# Nanobody replacements against a DUF2283 domain-containing protein

Target, a DUF2283 domain-containing protein from a Verrucomicrobiota bacterium: MSSVKHMLFVRSSKPPIVEIDSESGGVYVRFSDKAVAKTIERQSDGPIITVDVDRQGEVVGIEGLCFTEFSLSQILRQASVRADRVDLSKARFRTAASAHAAAVA

Starting nanobody (VHH), numbered sequentially along the chain: QVQLVESGGGLVQPGRSLRLSCAASGYIDSNASRAWYRQAPGKQRELVASIYRSGLTKYADSVKGRFTISRDNGKNTVYLQMNSLKPEDTAVYYCNVLYGDYWGQGTQVTVSS

A model of the two together, with the target as the first chain:
């Protein structure tokens, strides 16, 4: 007996911020500044996907691990997330390295 | 505003254990991905262990089998259990919230030979 995945939705039209942490190996796609109320794990072949939702159940962001390569449409599909109001071509990409984040001499 | 406070460091003999704590204040997202880094004098800061929103953990090769990262979501706290400590584990240990610029002040671990 299989579980039925529930489709989750991004309500905002704001372009996402994609954060790539090369040292820890994580990718985070952020759609909203709202507080995370719940983290939902998505079963996937290969990549490990979690979806953060706010108190209203709307998507805040998606964490992905173990990608060999990715696109935003692929991440959304694997996360079972719809973002129909968002222009994904306007996504902003950031890289965050741990050495950059700690300014200690 | 988020603050991270590390604790549990100290001076110990080789072969002993320590447990480091990283308490977060100023937000309630207990599932945020966290990492422990360390920096010894004259060396670059290196990743020691990480725990992700999925619960997946990763470790540096030098600590695999000896260190365990875990979290207590009710206390918004992440731990590093350090067993079988060696002199080469001597460093300042820092915790960090991934995908952001939130770092603690560090806690000193000294393993005397």

All structures and binding effects below are model predictions, not experimental findings.

## Round 1: D29E and Y52T

The predicted affinity of the D29E/Y52T variant came out far behind the parent sequence, the best design so far. Binder D29, in CDR1, had rested against target V36. Y52, in CDR2, had contacted target S24, E63 and L65 and hydrogen-bonded to the S24 backbone. The variant could not be placed reliably. Threonine may have been too short to span that surface, though neither replacement was tested alone.

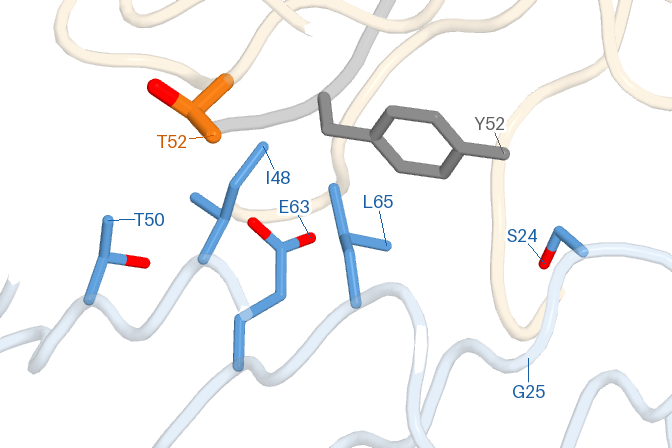
Y52T near target S24, E63 and L65, with the old side chain gray, the new one orange and target residues blue. Each close-up shows one of several predicted models, with close polar atoms joined by dashes; the text goes by what most predictions agree on, which may be fewer bonds.

## Round 2: Y99D

When Y99D was applied to the parent sequence, predicted binding fell sharply. Binder Y99, in CDR3, had lain across target E19, D21, G26, V27, Y28 and E63, with a hydrogen bond to E63. No dependable binding mode remained. Aspartate removed the ring and brought negative charge to an acidic patch, and both probably hurt.

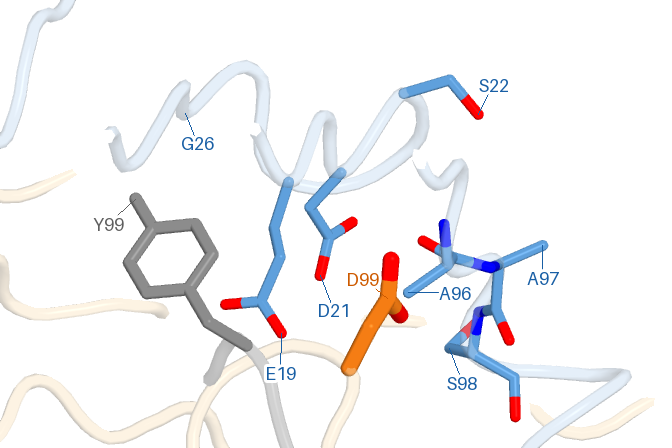
Y99D laid onto the earlier pose, near target E19, D21 and G26.

## Round 3: Y52F and D101Y

The computed effect of Y52F and D101Y on binding, judged against the parent sequence, was an improvement. F52 gave up the hydrogen bond to target S24 but kept its contacts with S24, E63 and L65. In CDR3, D101 had made no lasting contact, whereas Y101 touched and hydrogen-bonded to target E19. Removing a negative charge near the acidic patch may also have helped. Both replacements were carried forward.

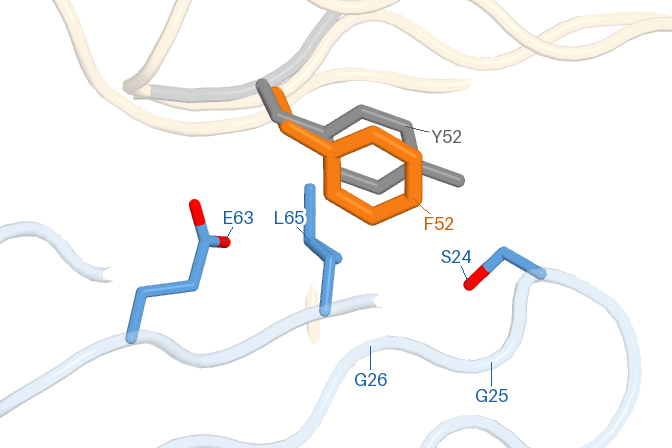
Y52F beside target S24, E63 and L65.

## Round 4: I28L and S50T

The modelled affinity of the I28L/S50T variant came out ahead of the parent sequence. Binder position 28, in CDR1, had no persistent target contact with either residue. In CDR2, S50 had only grazed target S24, while T50 sat against it. The added methyl group plausibly filled a small gap, although its effect was not isolated. Both replacements were kept.

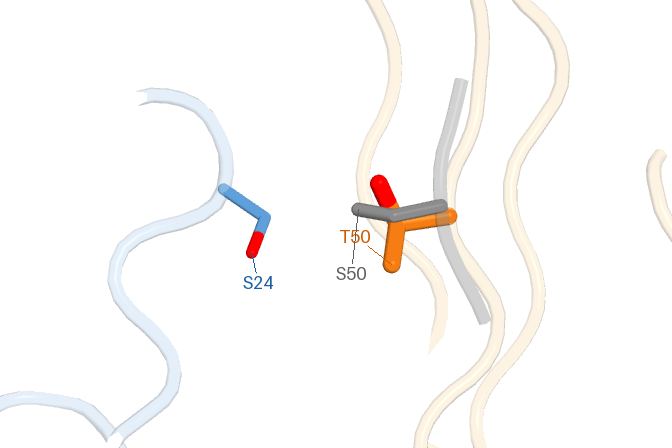
S50T beside target S24.

## Round 5: N31Y and Y101F

With N31Y and Y101F applied to the parent sequence, predicted binding dropped steeply. Binder N31, in CDR1, had hydrogen-bonded to target T39, but Y31 found no stable partner. Y101, which in this parent lay against target R94 and A96, became a phenylalanine touching C66 as the nanobody shifted position. Either the added bulk at 31 or the missing hydroxyl at 101 could have caused the move.

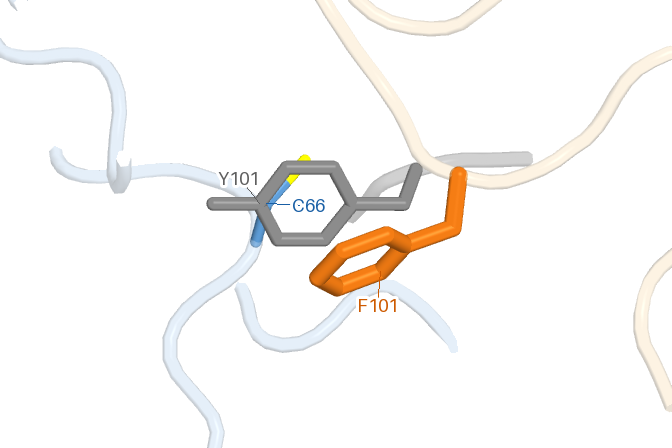
Y101F near target C66, with the old binder laid onto the new pose.

## Round 6: R53T

The predicted effect of R53T, relative to the parent sequence, was a large reduction in binding. Binder R53, in CDR2, had formed a salt bridge with target D52, contacted Y28 and E63, and made a backbone hydrogen bond to E63. The variant had no trustworthy pose. Threonine lacks arginine's reach and charge, which suggested that the salt bridge was an anchor.

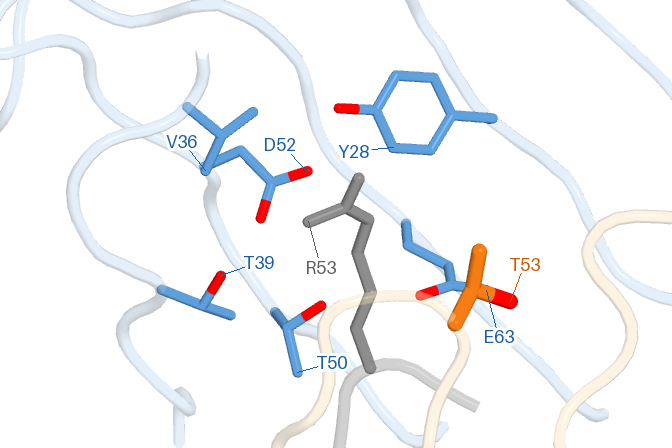
R53T among target Y28, D52 and E63.

## Round 7: F52L and R53S

The computed affinity of the F52L/R53S variant fell far short of the parent sequence. The pair removed the ring lying on target S24, E63 and L65 along with the charge paired with target D52, and the complex could not be modelled with confidence. Given round 6, losing arginine may have been enough, so little could be concluded about leucine.

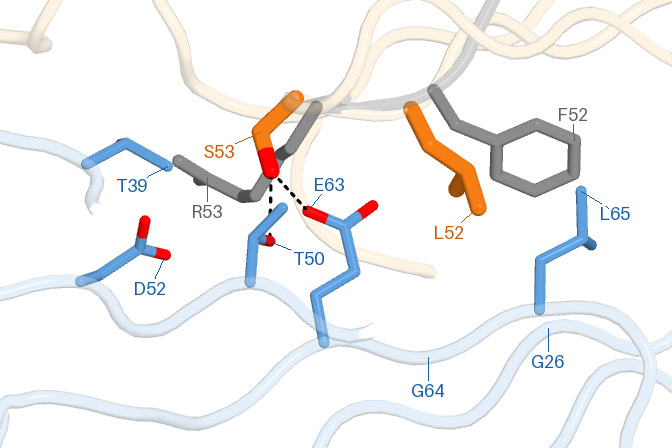
R53S and F52L near target D52, E63 and L65.

## Round 8: S33K and Y99K

When S33K and Y99K were introduced into the parent sequence, predicted binding went down heavily. Binder S33, in CDR1, and Y99 had both hydrogen-bonded to target E63, and the variant had no reliable placement. Positive charge might seem suited to this acidic surface, but lysine probably could not reproduce the compact fit of serine or the flat face of tyrosine.

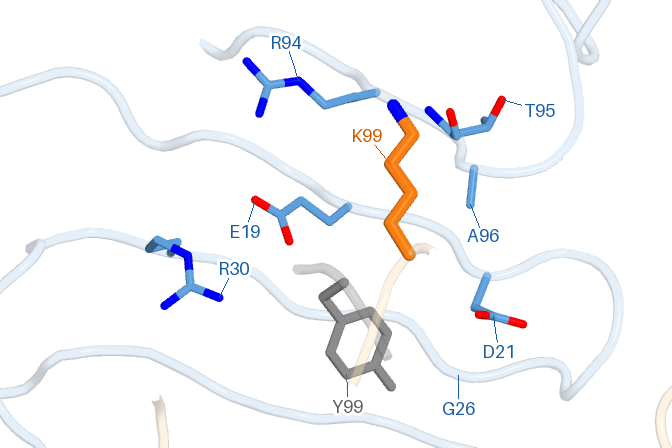
Y99K laid onto the earlier pose, near target E19, D21 and R30.

## Round 9: D29T and Y99F

The modelled effect of D29T and Y99F was a severe loss of binding against the parent sequence. No convincing pose emerged. Phenylalanine kept the ring at 99 but lacked the hydroxyl for bonding to target E63. That hinted at a need for tyrosine itself, although changing D29, next to target V36, could also have been responsible.

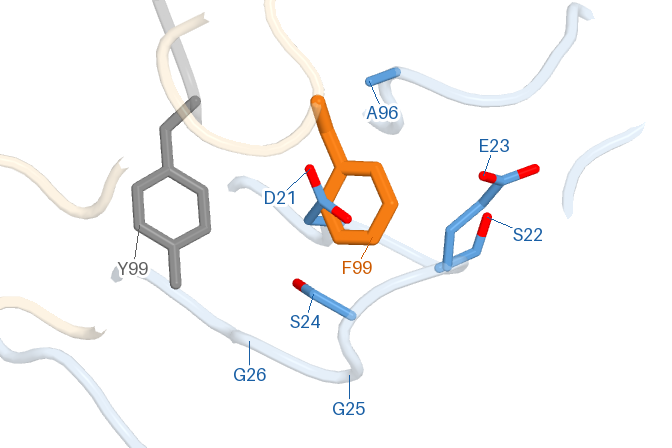
Y99F laid onto the earlier pose, near target D21, S24 and G26.

## Round 10: G100I

The predicted affinity of the G100I variant came out ahead of the parent sequence. Binder G100, in CDR3, had made no sustained contact, and I100 only brushed target R30. Elsewhere, binder R53 gained contact with target T50. These small changes did not clearly explain the gain, though a branched residue may have stiffened the loop beside Y99. G100I was carried forward.

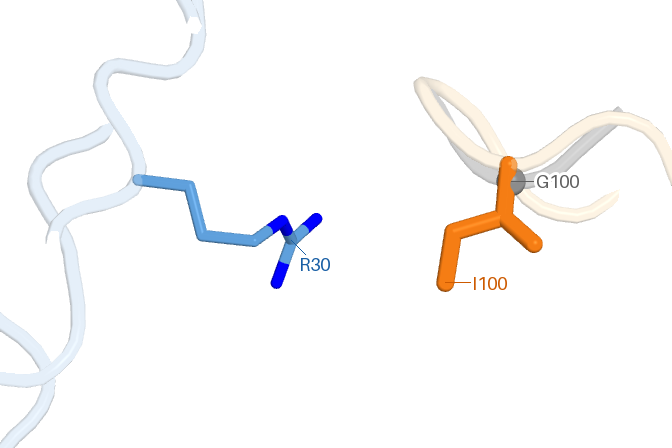
G100I near target R30.

## Round 11: S33Y and Y99L

With S33Y and Y99L applied, predicted binding sank far below that of the parent sequence. Both original side chains had hydrogen-bonded to target E63, and the variant's position was left uncertain. Leucine offered neither a ring nor a hydroxyl, while tyrosine may have crowded the space that serine had occupied. The two effects could not be separated.

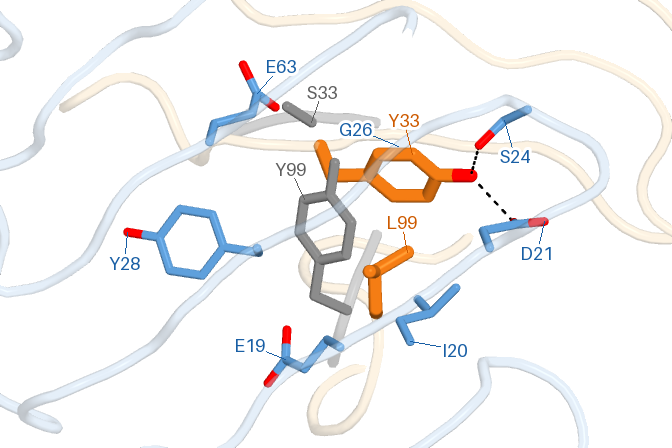
Y99L and S33Y near target D21, Y28 and E63.

## Round 12: N31S and L56Y

The computed effect of N31S and L56Y on binding was an improvement over the parent sequence. In CDR2, L56 had contacted target I48 and L65, and Y56 kept both while reaching C66. N31, by now simply resting against target T39, became a serine that hardly met it. Binder framework residue Y37 also gained a hydrogen bond to target E23. Wider coverage of the hydrophobic patch was a plausible cause, though not an isolated one. Both replacements were kept.

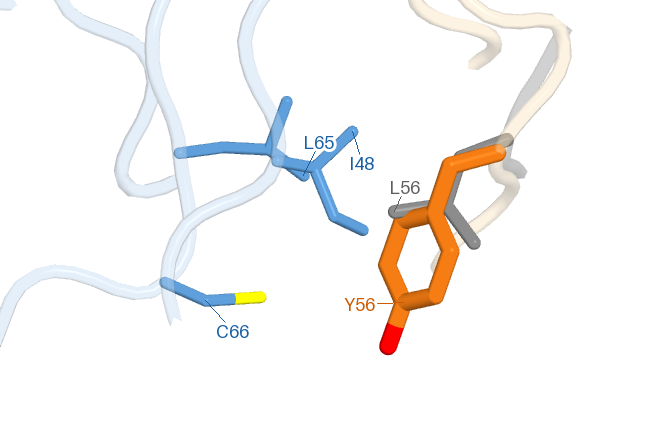
L56Y beside target I48, L65 and C66.

## Round 13: F52Y and Y101D

The modelled affinity of the F52Y/Y101D variant, a reversal of round 3, came out behind the parent sequence. Y52 recovered its hydrogen bond to the target S24 backbone. Y101 had by now been hydrogen-bonding to target D21 and touching A96, whereas D101 contacted only A97. Binder Y37 still touched target E23 but lost its hydrogen bond. The restored bond at 52 apparently did not offset these losses.

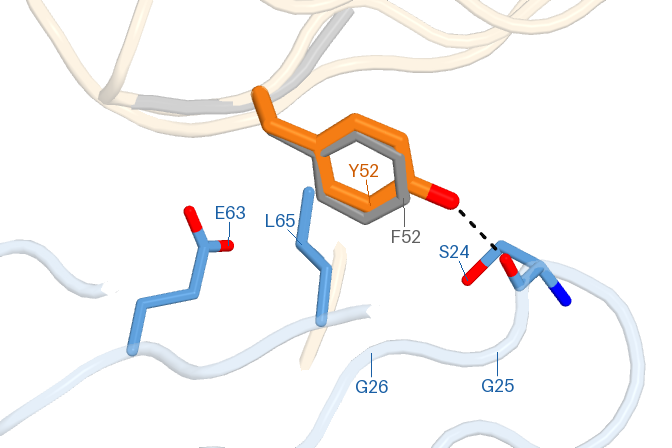
F52Y beside target S24, E63 and L65.

## Round 14: S54F and Y101D

When S54F and Y101D were applied to the parent sequence, predicted binding declined drastically. Binder S54, in CDR2, had lightly touched target E41, I48, T50 and E63, and the variant could not be positioned with confidence. Since round 13 had retained a pose with D101, phenylalanine probably overfilled this space, compounding the loss of Y101's bond to target D21.

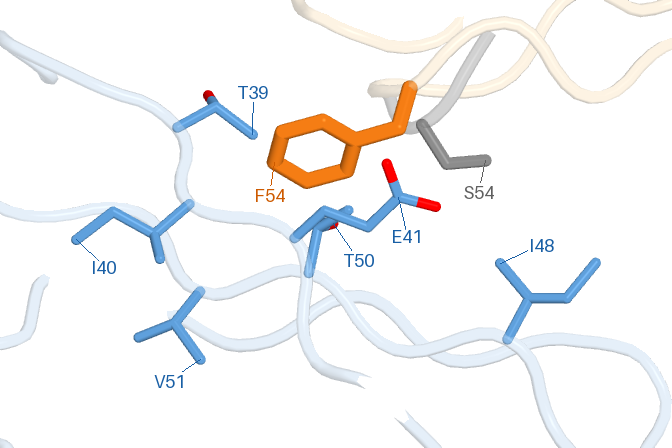
S54F laid onto the earlier pose, near target E41, I48 and T50.

## Round 15: Y56G and Y101D

The predicted effect of Y56G and Y101D, judged against the parent sequence, was a reduction in binding. Glycine gave up the contacts with target I48, L65 and C66, and D101 merely skimmed target A99 in place of D21 and A96. The hydrogen bonds from binder Y37 to target E23 and from binder R53 to target T39 also disappeared. The two rings seemed to support the interface, but their separate contributions were unresolved.

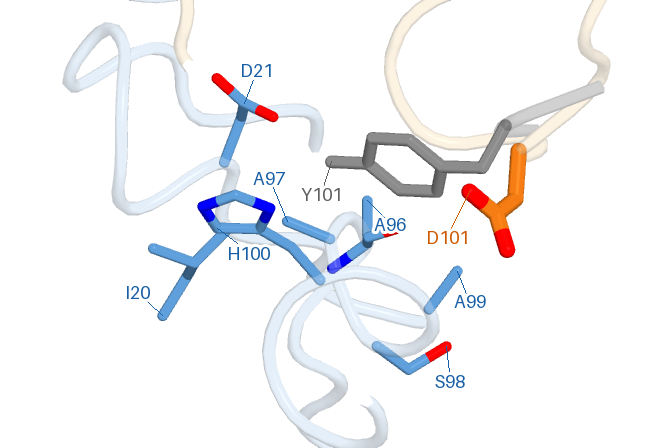
Y101D near target D21, A96 and A99.

## Round 16: L98W and Y101L

The computed affinity of the L98W/Y101L variant came out far below the parent sequence. Binder L98, in CDR3, had lain against target D21, the same residue to which Y101 hydrogen-bonded. No credible pose was found. Tryptophan may have been too bulky at 98, and leucine at 101 could not supply the hydrogen bond.

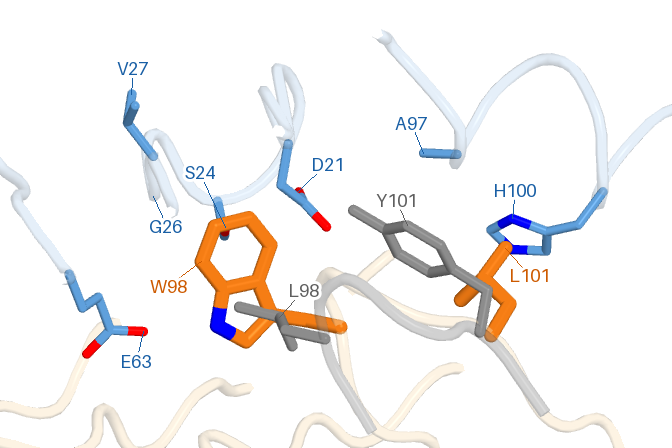
L98W and Y101L laid onto the earlier pose, near target D21, A97 and H100.

## Round 17: R53I

With R53I applied to the parent sequence, predicted binding went down sharply. I53 kept the backbone hydrogen bond to target E63 and touched Y28, T39, T50 and E63, but the salt bridge with D52 and the hydrogen bond to T39 were gone. Together with round 6, this suggested that nonpolar contact could not stand in for arginine's charged tip.

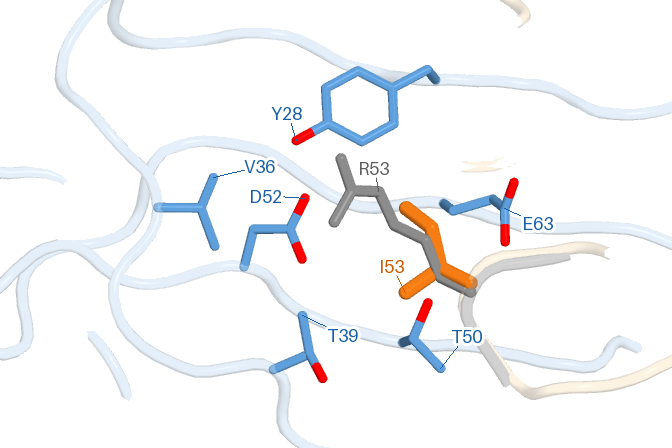
R53I among target Y28, T39, T50, D52 and E63.

## Round 18: L98N and Y101D

The modelled effect of L98N and Y101D was a large fall in binding from the parent sequence. The nanobody shifted, with N98 meeting target L65 instead of D21 and D101 making no regular contact. Binder Y37 lost its bond to target E23, and R53 traded target T39 and T50 for Y28. The fall exceeded those in rounds 13 and 15, which also carried D101, hinting that leucine helped seat CDR3.

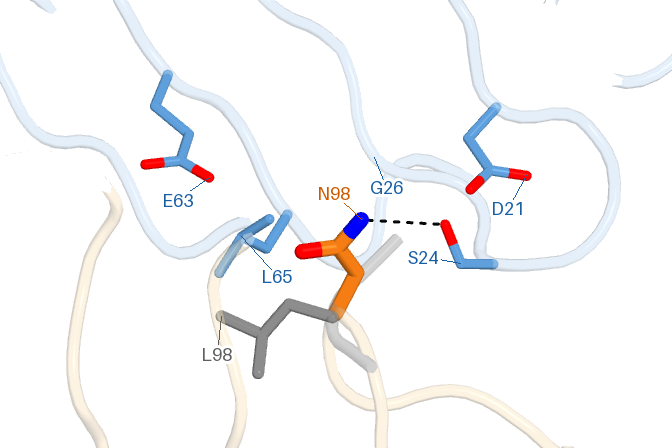
L98N near target D21 and L65, with the old binder laid onto the new pose.

## Round 19: F52I and N96H

The predicted affinity of the F52I/N96H variant trailed the parent sequence by a wide margin. I52 kept target E63 and L65 but lost S24. At the base of CDR3, H96 hydrogen-bonded to target D21, where N96 had made no lasting contact. The pose moved, and binder Y99 gained a bond to the target V27 backbone. However, binder D29 left target V36, and Y37 and R53 lost their bonds to target E23 and T39. The new bonds apparently did not compensate.

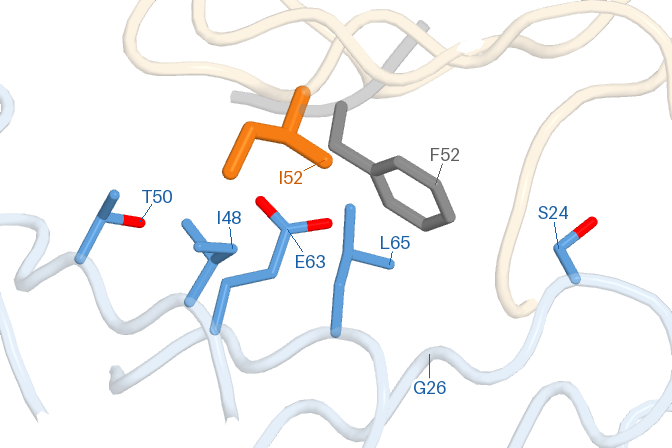
F52I near target S24, E63 and L65.

## The final design

The best design came from round 12 and carried I28L, N31S, S50T, Y52F, L56Y, G100I and D101Y. It had a confidently modelled interface and was predicted to bind far better than the starting nanobody.

Final sequence: QVQLVESGGGLVQPGRSLRLSCAASGYLDSSASRAWYRQAPGKQRELVATIFRSGYTKYADSVKGRFTISRDNGKNTVYLQMNSLKPEDTAVYYCNVLYIYYWGQGTQVTVSS

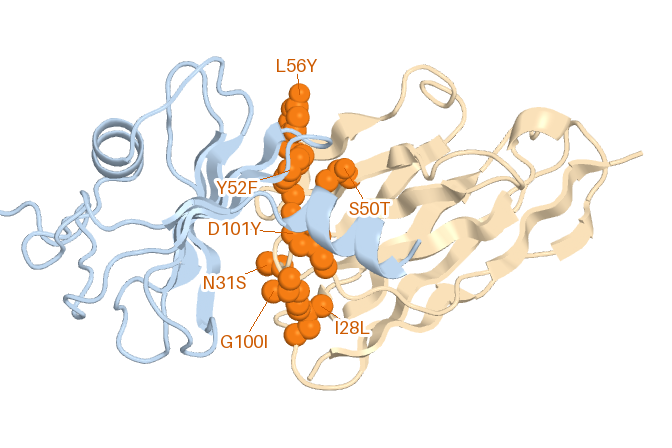
The final complex, with the target pale blue, the binder pale orange and side chains that differ from the start as orange spheres.

## What the predictions favored

The clearest preferences were for binder R53, paired with target D52, and Y99, spread over the surface from target E19 to Y28 and hydrogen-bonded to E63. Single replacements at either position sharply reduced predicted binding.

The remaining preferences came mostly from paired replacements and were less certain. The predictions favored an aromatic ring at binder 52 against target S24, E63 and L65, tyrosine at 56 over target I48, L65 and C66, and tyrosine at 101 near target D21. They also favored small polar residues at binder 33, 50 and 54, leucine at 98 and, in a single replacement, isoleucine over glycine at 100. Binder Y37 and K58 added hydrogen bonds to target E23 and S24 but were never varied.

The changes to avoid, by these predictions, were removing the positive charge at 53, replacing the rings at 52, 56 or 99 with nonaromatic residues, placing aspartate at 99 or 101 near the target's acidic patch, and adding bulk at 31, 33, 54 or 98.